The target was an MmcQ/YjbR family DNA-binding protein from Sphingomonadales, or possibly one domain of it. Its site combined a largely nonpolar patch of strands, neighboring aromatic side chains and a basic C-terminal loop.

Target sequence: MRAWEDALGYAASLPDVVITSFYGRPAAKLAATGRAFLSQGREADSFCLHLDRVTIEVLKETDPATFHQTPHYEGWETVLVRYGSADPERVIAMIARAHGDAAARPKLRAKRPPRTPV

Starting nanobody: QVQLQESGGGTVQPGGSLKLSCSAAPEAFFRLRAMGWFRQAPGQEREFVAGIGLIMDITYYADSVKGRFTISRDNAMNAVYLQMNSVKAEDTAVYYCAADQDEDEDLPGQNPDYWGQGTQVTVSS

Predicted starting complex, target first:
């Protein structure tokens, strides 16, 4: 992924994905549940993925040039992914993993369908 | 059980600004996945105002506050803020902080897990 548009474009190609067009930073989410798994984030050089903390620590250890967290995200299930990774296939696999995790995660309780973003 | 502490309510003139704060204990805050604000005027149903997903930083706003209010978070302070600008008489209400432990970031949910005690905002000339 060289830029935000590449990451968002790949995420949009995955099943059941809608792109938010509301205020703030764009994100990809599952249409059925409203769960976001990829966002533009706060950093100009990176996008954000929702992954479990164990996976995040492995990514940060094995490819710290690509996968990082600012102090804002330390301890959270949010990893920053720098553009222009030397291992773009792993980045693609991690986007697909974040999407699959969001799709498979059971709800903690019943909720109404997501509202249309404003 | 998570305890939410609101502050920042008060009286403000039409067109003015006010900033609300909601915090939780550090160990509780990290378990939350979403936070937001609801409000209730006398004789009205409680209505959604603004929300933020704490994982992806996705923000949501009710149409009535869009462009005037901004929700943000401060992880160092274990807090979420509602910046209210260009306030109107119809913004007068008790404002409630709400939080959810669901990893679903599509706020607002219909039934947040936790509620604050509320803080009064009064817009008067």
């Amino acid at each position: 992924m060289r830029a935000w548009e590449d990451a968002l474009g790949y995420a949009a190609s995955l099943p059941d994905v809608v792109i938010t067009s509301f205020y703030g930073r764009p994100a990809a989410k599952l249409a059925a549940t409203g769960r976001a798994f990829l966002s533009q984030g706060r950093e100009a050089d990176s996008f954000c993925l929702h992954l479990d903390r164990v996976t995040i620590e492995v990514l940060k250890e094995t490819d710290p040039a690509t996968f990082h967290q600012t102090p804002h995200y330390e301890g959270w299930e949010t990893v920053l992914v720098r553009y222009g990774s030397a291992d773009p296939e792993r980045v693609i696999a991690m986007i697909a993993r974040a999407h699959g995790d969001a799709a498979a995660r059971p709800k903690l309780r019943a909720k109404r369908p997501p509202r249309t973003p404003v | 059980q998570v305890q939410l502490q609101e502050s920042g309510g008060g009286t403000v003139q039409p067109g003015g600004s006010l900033k609300l704060s909601c915090s939780a204990a550090p160990e509780a805050f990290f378990r939350l996945r979403a936070m937001g604000w609801f409000r209730q005027a006398p004789g009205q149903e409680r209505e959604f105002v603004a929300g933020i997903g704490l994982i992806m930083d996705i923000t949501y706003y009710a149409d009535s506050v869009k462009g005037r209010f901004t929700i943000s978070r401060d992880n160092a302070m274990n807090a979420v803020y509602l910046q209210m600008n260009s306030v109107k008489a119809e913004d007068t209400a008790v404002y409630y902080c709400a939080a959810d432990q669901d990893e679903d970031e599509d706020l607002p949910g219909q039934n947040p897990d936790y509620w604050g005690q509320g803080t009064q905002v009064t817009v008067s000339s």

Residues were numbered sequentially along each chain, not by an antibody scheme. All structures and changes in binding were computed, not measured.

## Candidate 1: I55Y+D113S

The binder's Ile55, in CDR2, lay against the target's His50 and Trp76 and made a backbone hydrogen bond to Thr78. Its Asp113, in CDR3, paired with the target's Arg109. Due to I55Y+D113S, the predicted interaction was severely undermined. No reliable pose emerged. Tyrosine may have fitted poorly where isoleucine sat, although the loss of the acid could also have been responsible.

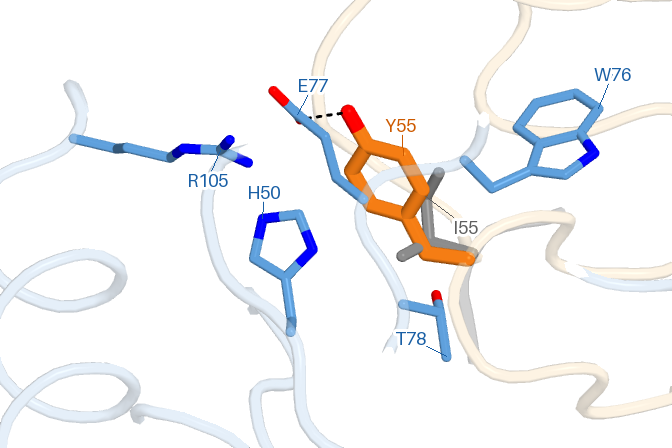
I55Y, with the old side chain gray, the new one orange, and target residues including His50, Trp76 and Thr78 blue. These views use one predicted model apiece and draw its polar contacts as dashes; only those that persist from model to model count as bonds in the text.

## Candidate 2: M56E+Q101E

The binder's Met56 nestled among the target's Ala36, Phe37, Leu38, Ser39, Cys48, Leu49, His50 and Thr78, with a backbone hydrogen bond to Ser39. Gln101 only grazed the target's Leu108. The M56E+Q101E variant was predicted to bind far worse, and could not be placed with confidence. Burying a carboxylate in a mostly nonpolar pocket is costly, making Glu56 the likelier cause.

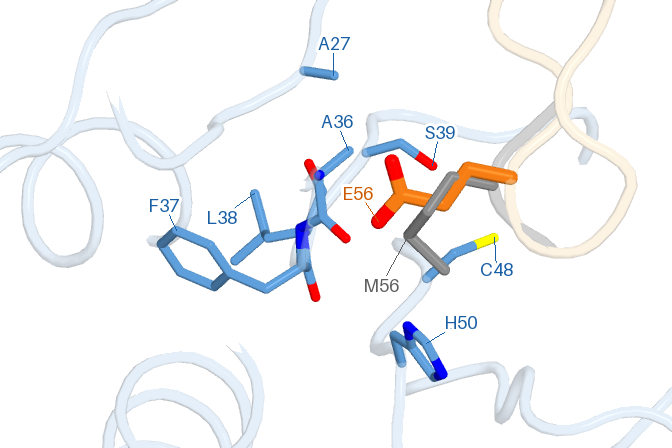
M56E overlaid on the earlier pose, among the target's Phe37, Leu38, Cys48 and His50.

## Candidate 3: M56F

Here the same pocket-filling methionine alone became phenylalanine. Where M56F was made, predicted affinity slipped steeply, and the pose became uncertain. Nonpolar character was apparently not enough in this background, perhaps because a rigid ring adapts less readily than a flexible chain.

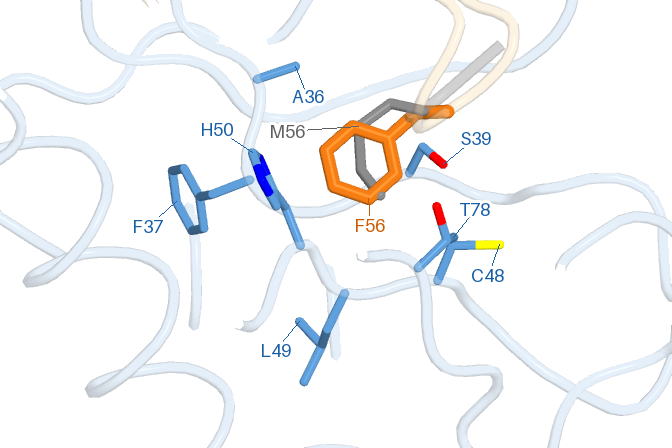
M56F overlaid on the earlier pose, beside the target's Phe37, Cys48 and His50.

## Candidate 4: I55T+T59K

The binder's Ile55 rested on the target's His50 and Trp76, while Thr59 brushed the target's Tyr23. With I55T+T59K, binding was expected to decrease sharply relative to the running best. No dependable complex was obtained. Threonine kept the branching of isoleucine but offered the rings less nonpolar surface, a plausible cost that could not be separated from the added lysine.

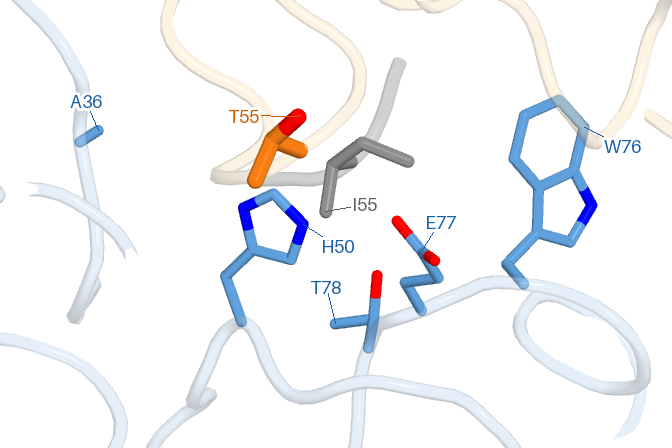
I55T overlaid on the earlier pose, near the target's His50, Trp76 and Thr78.

## Candidate 5: F30Y+D100T+D106G

Phe30, in the binder's CDR1, leaned on the target's Trp76. Asp100 and Asp106 formed salt bridges with the target's Lys111 and Lys29, respectively. Relative to the running best, F30Y+D100T+D106G made a much poorer predicted binder, with no settled pose. Removing acids that faced lysines probably mattered more than adding a hydroxyl to the ring.

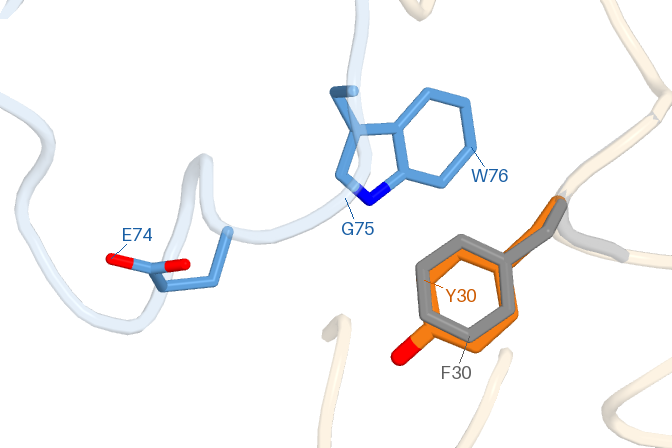
F30Y overlaid on the earlier pose, near the target's Gly75 and Trp76.

## Candidate 6: L54Y+N111F+D113E

The binder's Leu54 touched the target's Trp76, Asn111 had no regular partner, and Asp113 paired with the target's Arg109. In the model, L54Y+N111F+D113E made the nanobody bind far worse. Its placement was unreliable. Glutamate preserved the charge, so the new rings were the more obvious suspects, with Tyr54 possibly crowding the target's tryptophan.

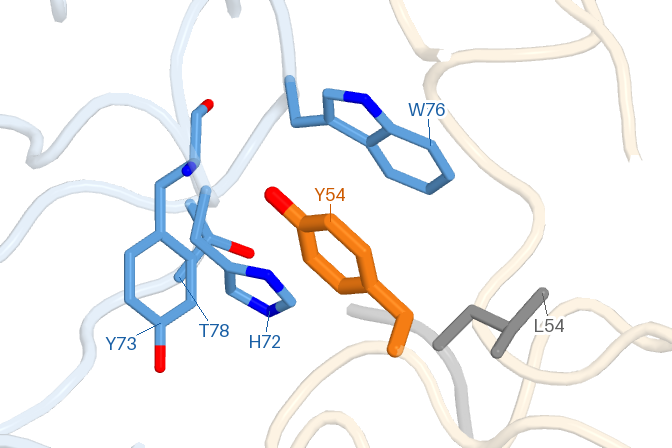
L54Y beside the target's His72, Tyr73 and Trp76.

## Candidate 7: D57T+D104N+Q110N

The binder's Asp57 hydrogen-bonded to the target's His72 and Tyr73. Asp104 skimmed the target's Thr33, Gly34, Arg35 and Lys107, and Gln110 made no lasting contact. Due to D57T+D104N+Q110N, the computed interaction was greatly weakened, leaving no credible pose. A neutral threonine probably could not reproduce the hydrogen bonds of Asp57, the most engaged of the replaced residues.

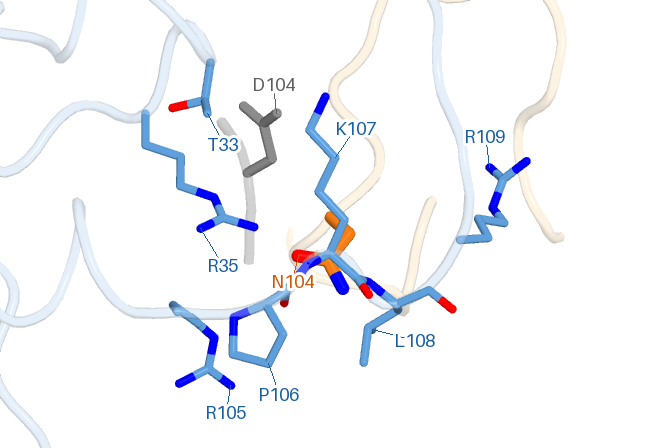
D104N overlaid on the earlier pose, near the target's Thr33, Arg35 and Lys107.

## Candidate 8: F30V+R33M+D106A

The binder's Phe30 met the target's Trp76, while Arg33 and Asp106 formed salt bridges with the target's Glu77 and Lys29. The F30V+R33M+D106A variant was predicted to bind worse.

The pose shifted, with Val30 against the target's Gly75 and Trp76, Met33 against its His50, and Ala106 unengaged. The backbone bond from the binder's Ile55 moved from Thr78 to Tyr73, and Met56 left the target's Ala36 and Phe37 while gaining Arg25. The lost charge pairs may have helped hold CDR2 in register.

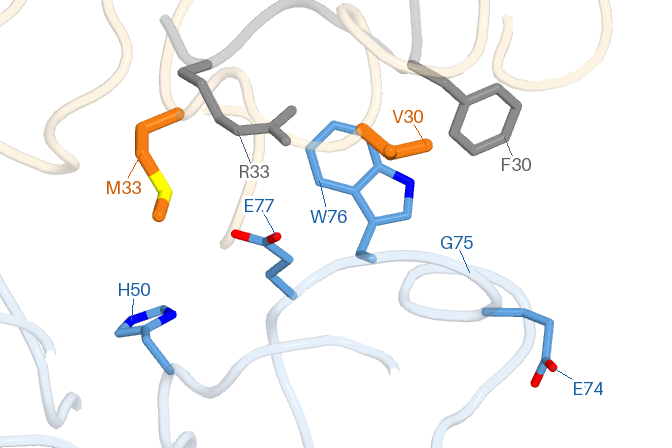
F30V+R33M near the target's His50, Gly75, Trp76 and Glu77.

## Candidate 9: I58M+Q110N+N111W

The binder's Ile58 sat on the target's Ala27, whereas Gln110 and Asn111 had no consistent partners. Where I58M+Q110N+N111W was introduced, predicted affinity fell a long way, and no trustworthy pose remained. The contacts did not explain so large a loss, though a bulky tryptophan might have reshaped CDR3.

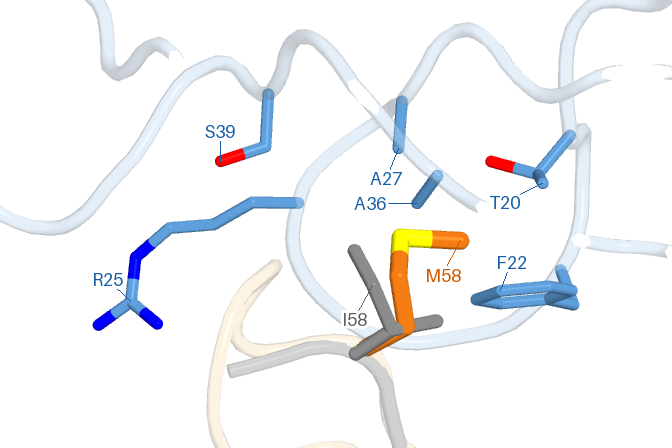
I58M overlaid on the earlier pose, near the target's Phe22, Ala27 and Ser39.

## Candidate 10: F30R+M56F+Q110G

The binder's Phe30 lay on the target's Trp76, Met56 filled the strand pocket, and Gln110 was unengaged. With F30R+M56F+Q110G, binding was expected to increase, and this candidate became the running best.

Arg30 hydrogen-bonded to the backbone of the target's Gly75. Phe56 touched the same pocket residues as methionine had, without the backbone bond to Ser39, and Gly110 remained free. CDR3 gained contacts with the target's Lys107 and Leu108, while the binder's Ile55, Ile58 and Tyr61 lost theirs with Trp76, Ala27 and Tyr23, respectively. Since M56F alone had fared badly, the ring seemingly needed one or both companions, perhaps to adjust how the loops sat.

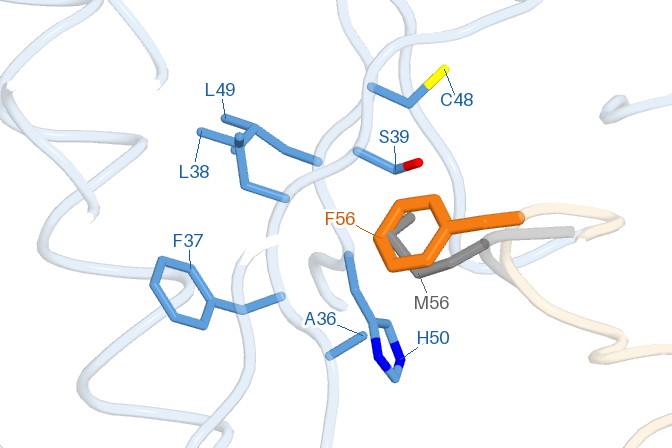
M56F among the target's Ala36, Phe37, Leu38, Cys48 and His50.

## Candidate 11: R30F+E103D

The binder's Arg30 bonded to the backbone of the target's Gly75. Glu103 lay against the target's Arg35 and His50, hydrogen-bonding to the latter and pairing with Arg105. Relative to the running best, R30F+E103D gave a far poorer predicted binder that could not be positioned reliably. As in candidate 3, Phe30 and Phe56 occurred together, hinting that the pocket ring depended on Arg30. The shorter Asp103 might equally have failed to reach its partners.

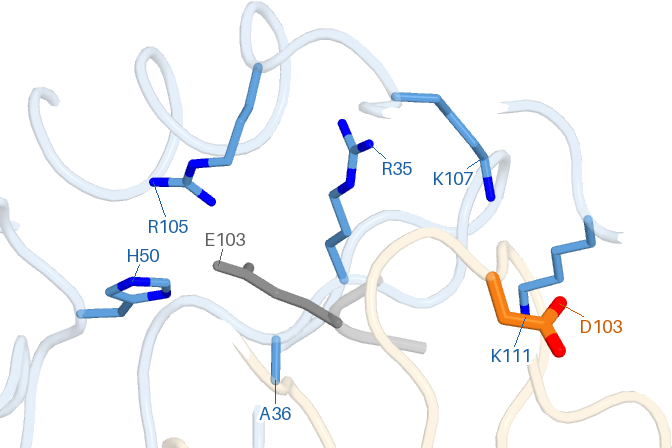
E103D overlaid on the earlier pose, near the target's Arg35, His50 and Arg105.

## Candidate 12: D57V+Y60R

The binder's Asp57 hydrogen-bonded to the target's His72 and Tyr73, while Tyr60 had no stable contact. By prediction, D57V+Y60R made the nanobody bind much worse, without a convincing pose. A valine side chain cannot make those bonds, and arginine added positive charge near an already basic surface. Together with candidate 7, this suggested a need for Asp57, though neither isolated it.

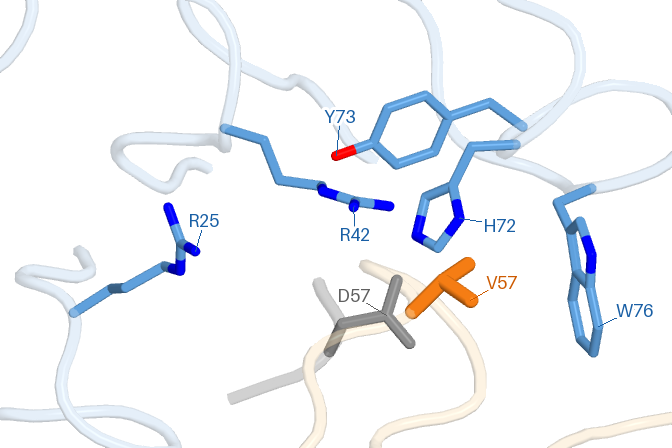
D57V near the target's Arg42, His72 and Tyr73.

## Candidate 13: I58F

The binder's Ile58 now made only glancing contact with the target's Arg25, Ala27 and Ser39. Under I58F, the predicted interaction was essentially undisturbed, and the edit was not kept. Phe58 settled against those residues and the target's Phe22. The binder also gained backbone bonds to Arg25 and Tyr23 and a salt bridge to Arg109, but lost contact with Lys107. The ring appeared to fit, yet the extra contacts brought no clear benefit.

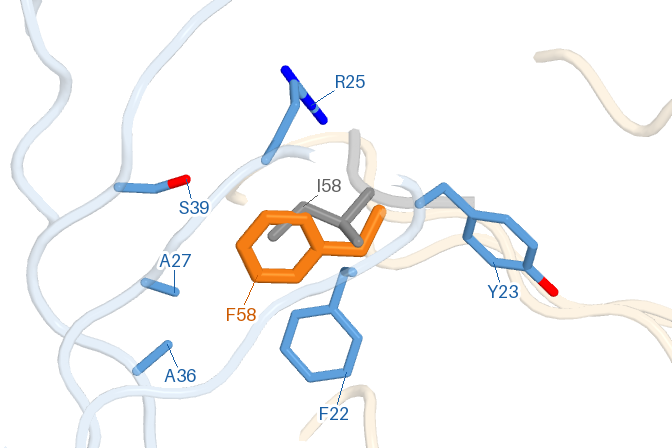
I58F beside the target's Phe22, Arg25, Ala27 and Ser39.

## Candidate 14: P108T

Pro108, in the binder's CDR3, had no persistent contact with the target. The P108T variant was predicted to bind better and became the running best.

Thr108 had no partner either. Elsewhere, the binder's Asp57 gained a salt bridge to the target's Arg42, Ile58 reached Phe22, and Asp102 replaced Asp100 opposite the target's Lys111. Contacts from Phe56 to the target's Thr78 and from Gln101 to its Leu108 disappeared. The effect was presumably indirect: removing proline's backbone constraint may have let the loop settle differently.

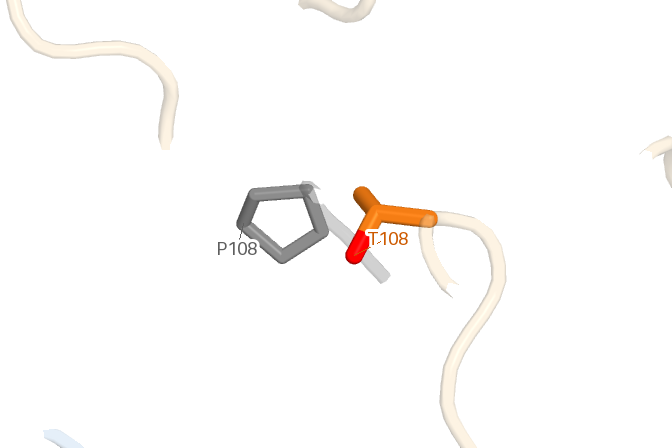
P108T, with no target residue close enough to be drawn.

## Candidate 15: L54G+I55G+D102E

The binder's Leu54 touched the target's Trp76, Ile55 met its His50 and Thr78, and Asp102 paired with its Lys111. Where L54G+I55G+D102E was made, predicted affinity dropped heavily, and no pose was well supported. Adjacent glycines removed nonpolar surface and probably loosened the loop carrying Phe56, a more drastic change than lengthening an acid.

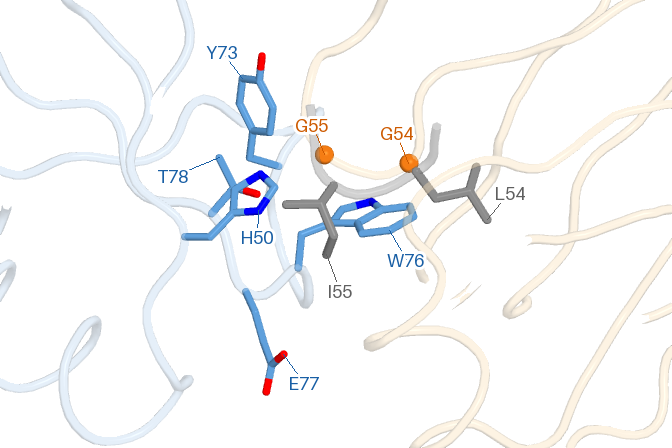
L54G+I55G near the target's His50, Trp76 and Thr78.

## Candidate 16: I58F+D104S

The binder's Ile58 rested on the target's Phe22, while Asp104 now touched the target's Gly34 and paired with its Lys111. With I58F+D104S, binding was expected to increase relative to the running best, and both edits were kept.

Phe58 covered the target's Ala27, Ala36 and Ser39, and Ser104 lightly touched Thr33, Gly34 and Arg35. The binder's framework Trp115 gained contact with the target's Arg115. Because I58F had been neutral earlier, the gain might have come from Ser104, from the pairing, or from how the ring fitted once Thr108 was present.

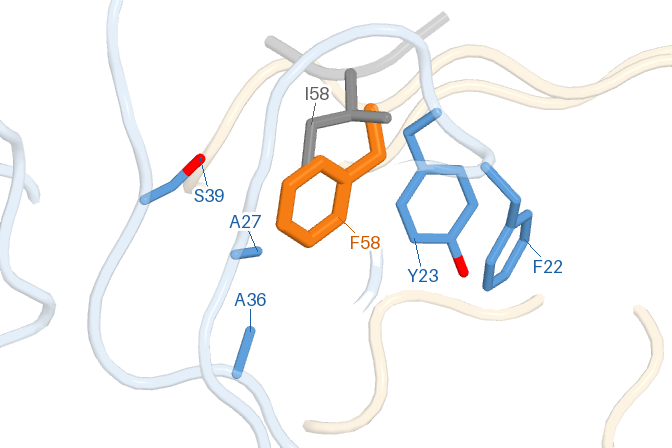
I58F near the target's Phe22, Ala27, Ala36 and Ser39.

## What the target favored

Candidate 16 was the overall best, carrying F30R+M56F+I58F+D104S+P108T+Q110G. It had a confidently modelled interface and was predicted to bind far better than the starting nanobody.

Final nanobody: QVQLQESGGGTVQPGGSLKLSCSAAPEAFRRLRAMGWFRQAPGQEREFVAGIGLIFDFTYYADSVKGRFTISRDNAMNAVYLQMNSVKAEDTAVYYCAADQDESEDLTGGNPDYWGQGTQVTVSS

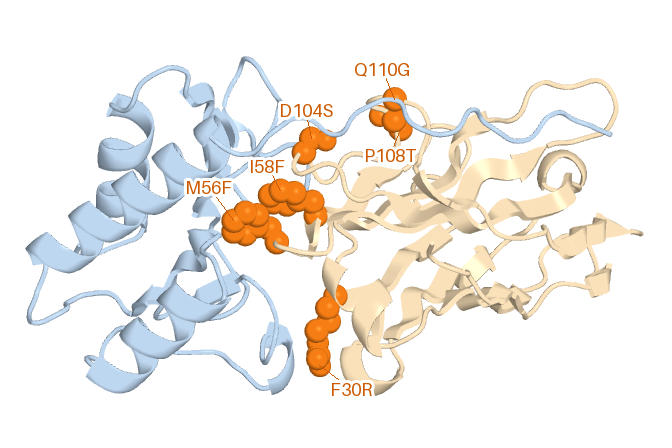
The final complex, with the target pale blue, the binder pale orange and side chains differing from the start as orange spheres.

The predictions favored an interface centered on CDR2. Binder position 56 suited a nonpolar side chain in the pocket around the target's Phe37, Leu38 and Cys48: methionine, or phenylalanine when accompanied by Arg30 and Gly110. Aliphatic Leu54 and Ile55 served the target's Trp76 and His50, Asp57 supplied a carboxylate for its Arg42, His72 and Tyr73, and position 58 accepted a ring over its Ala27.

Around this core, the binder's Phe29 and Arg30 finally lay against the target's Trp76, and Arg33 complemented its Glu77. In CDR3, Asp100 and Glu103 faced the target's Lys111 and Arg105, although not every acid was needed, as Ser104 showed. Threonine was preferred to proline at binder position 108.

The predictions argued, mostly through combined edits, against burying charge at binder position 56, shrinking or aromatizing 54 and 55, replacing Asp57, adding large rings at 111, or removing several salt bridges at once.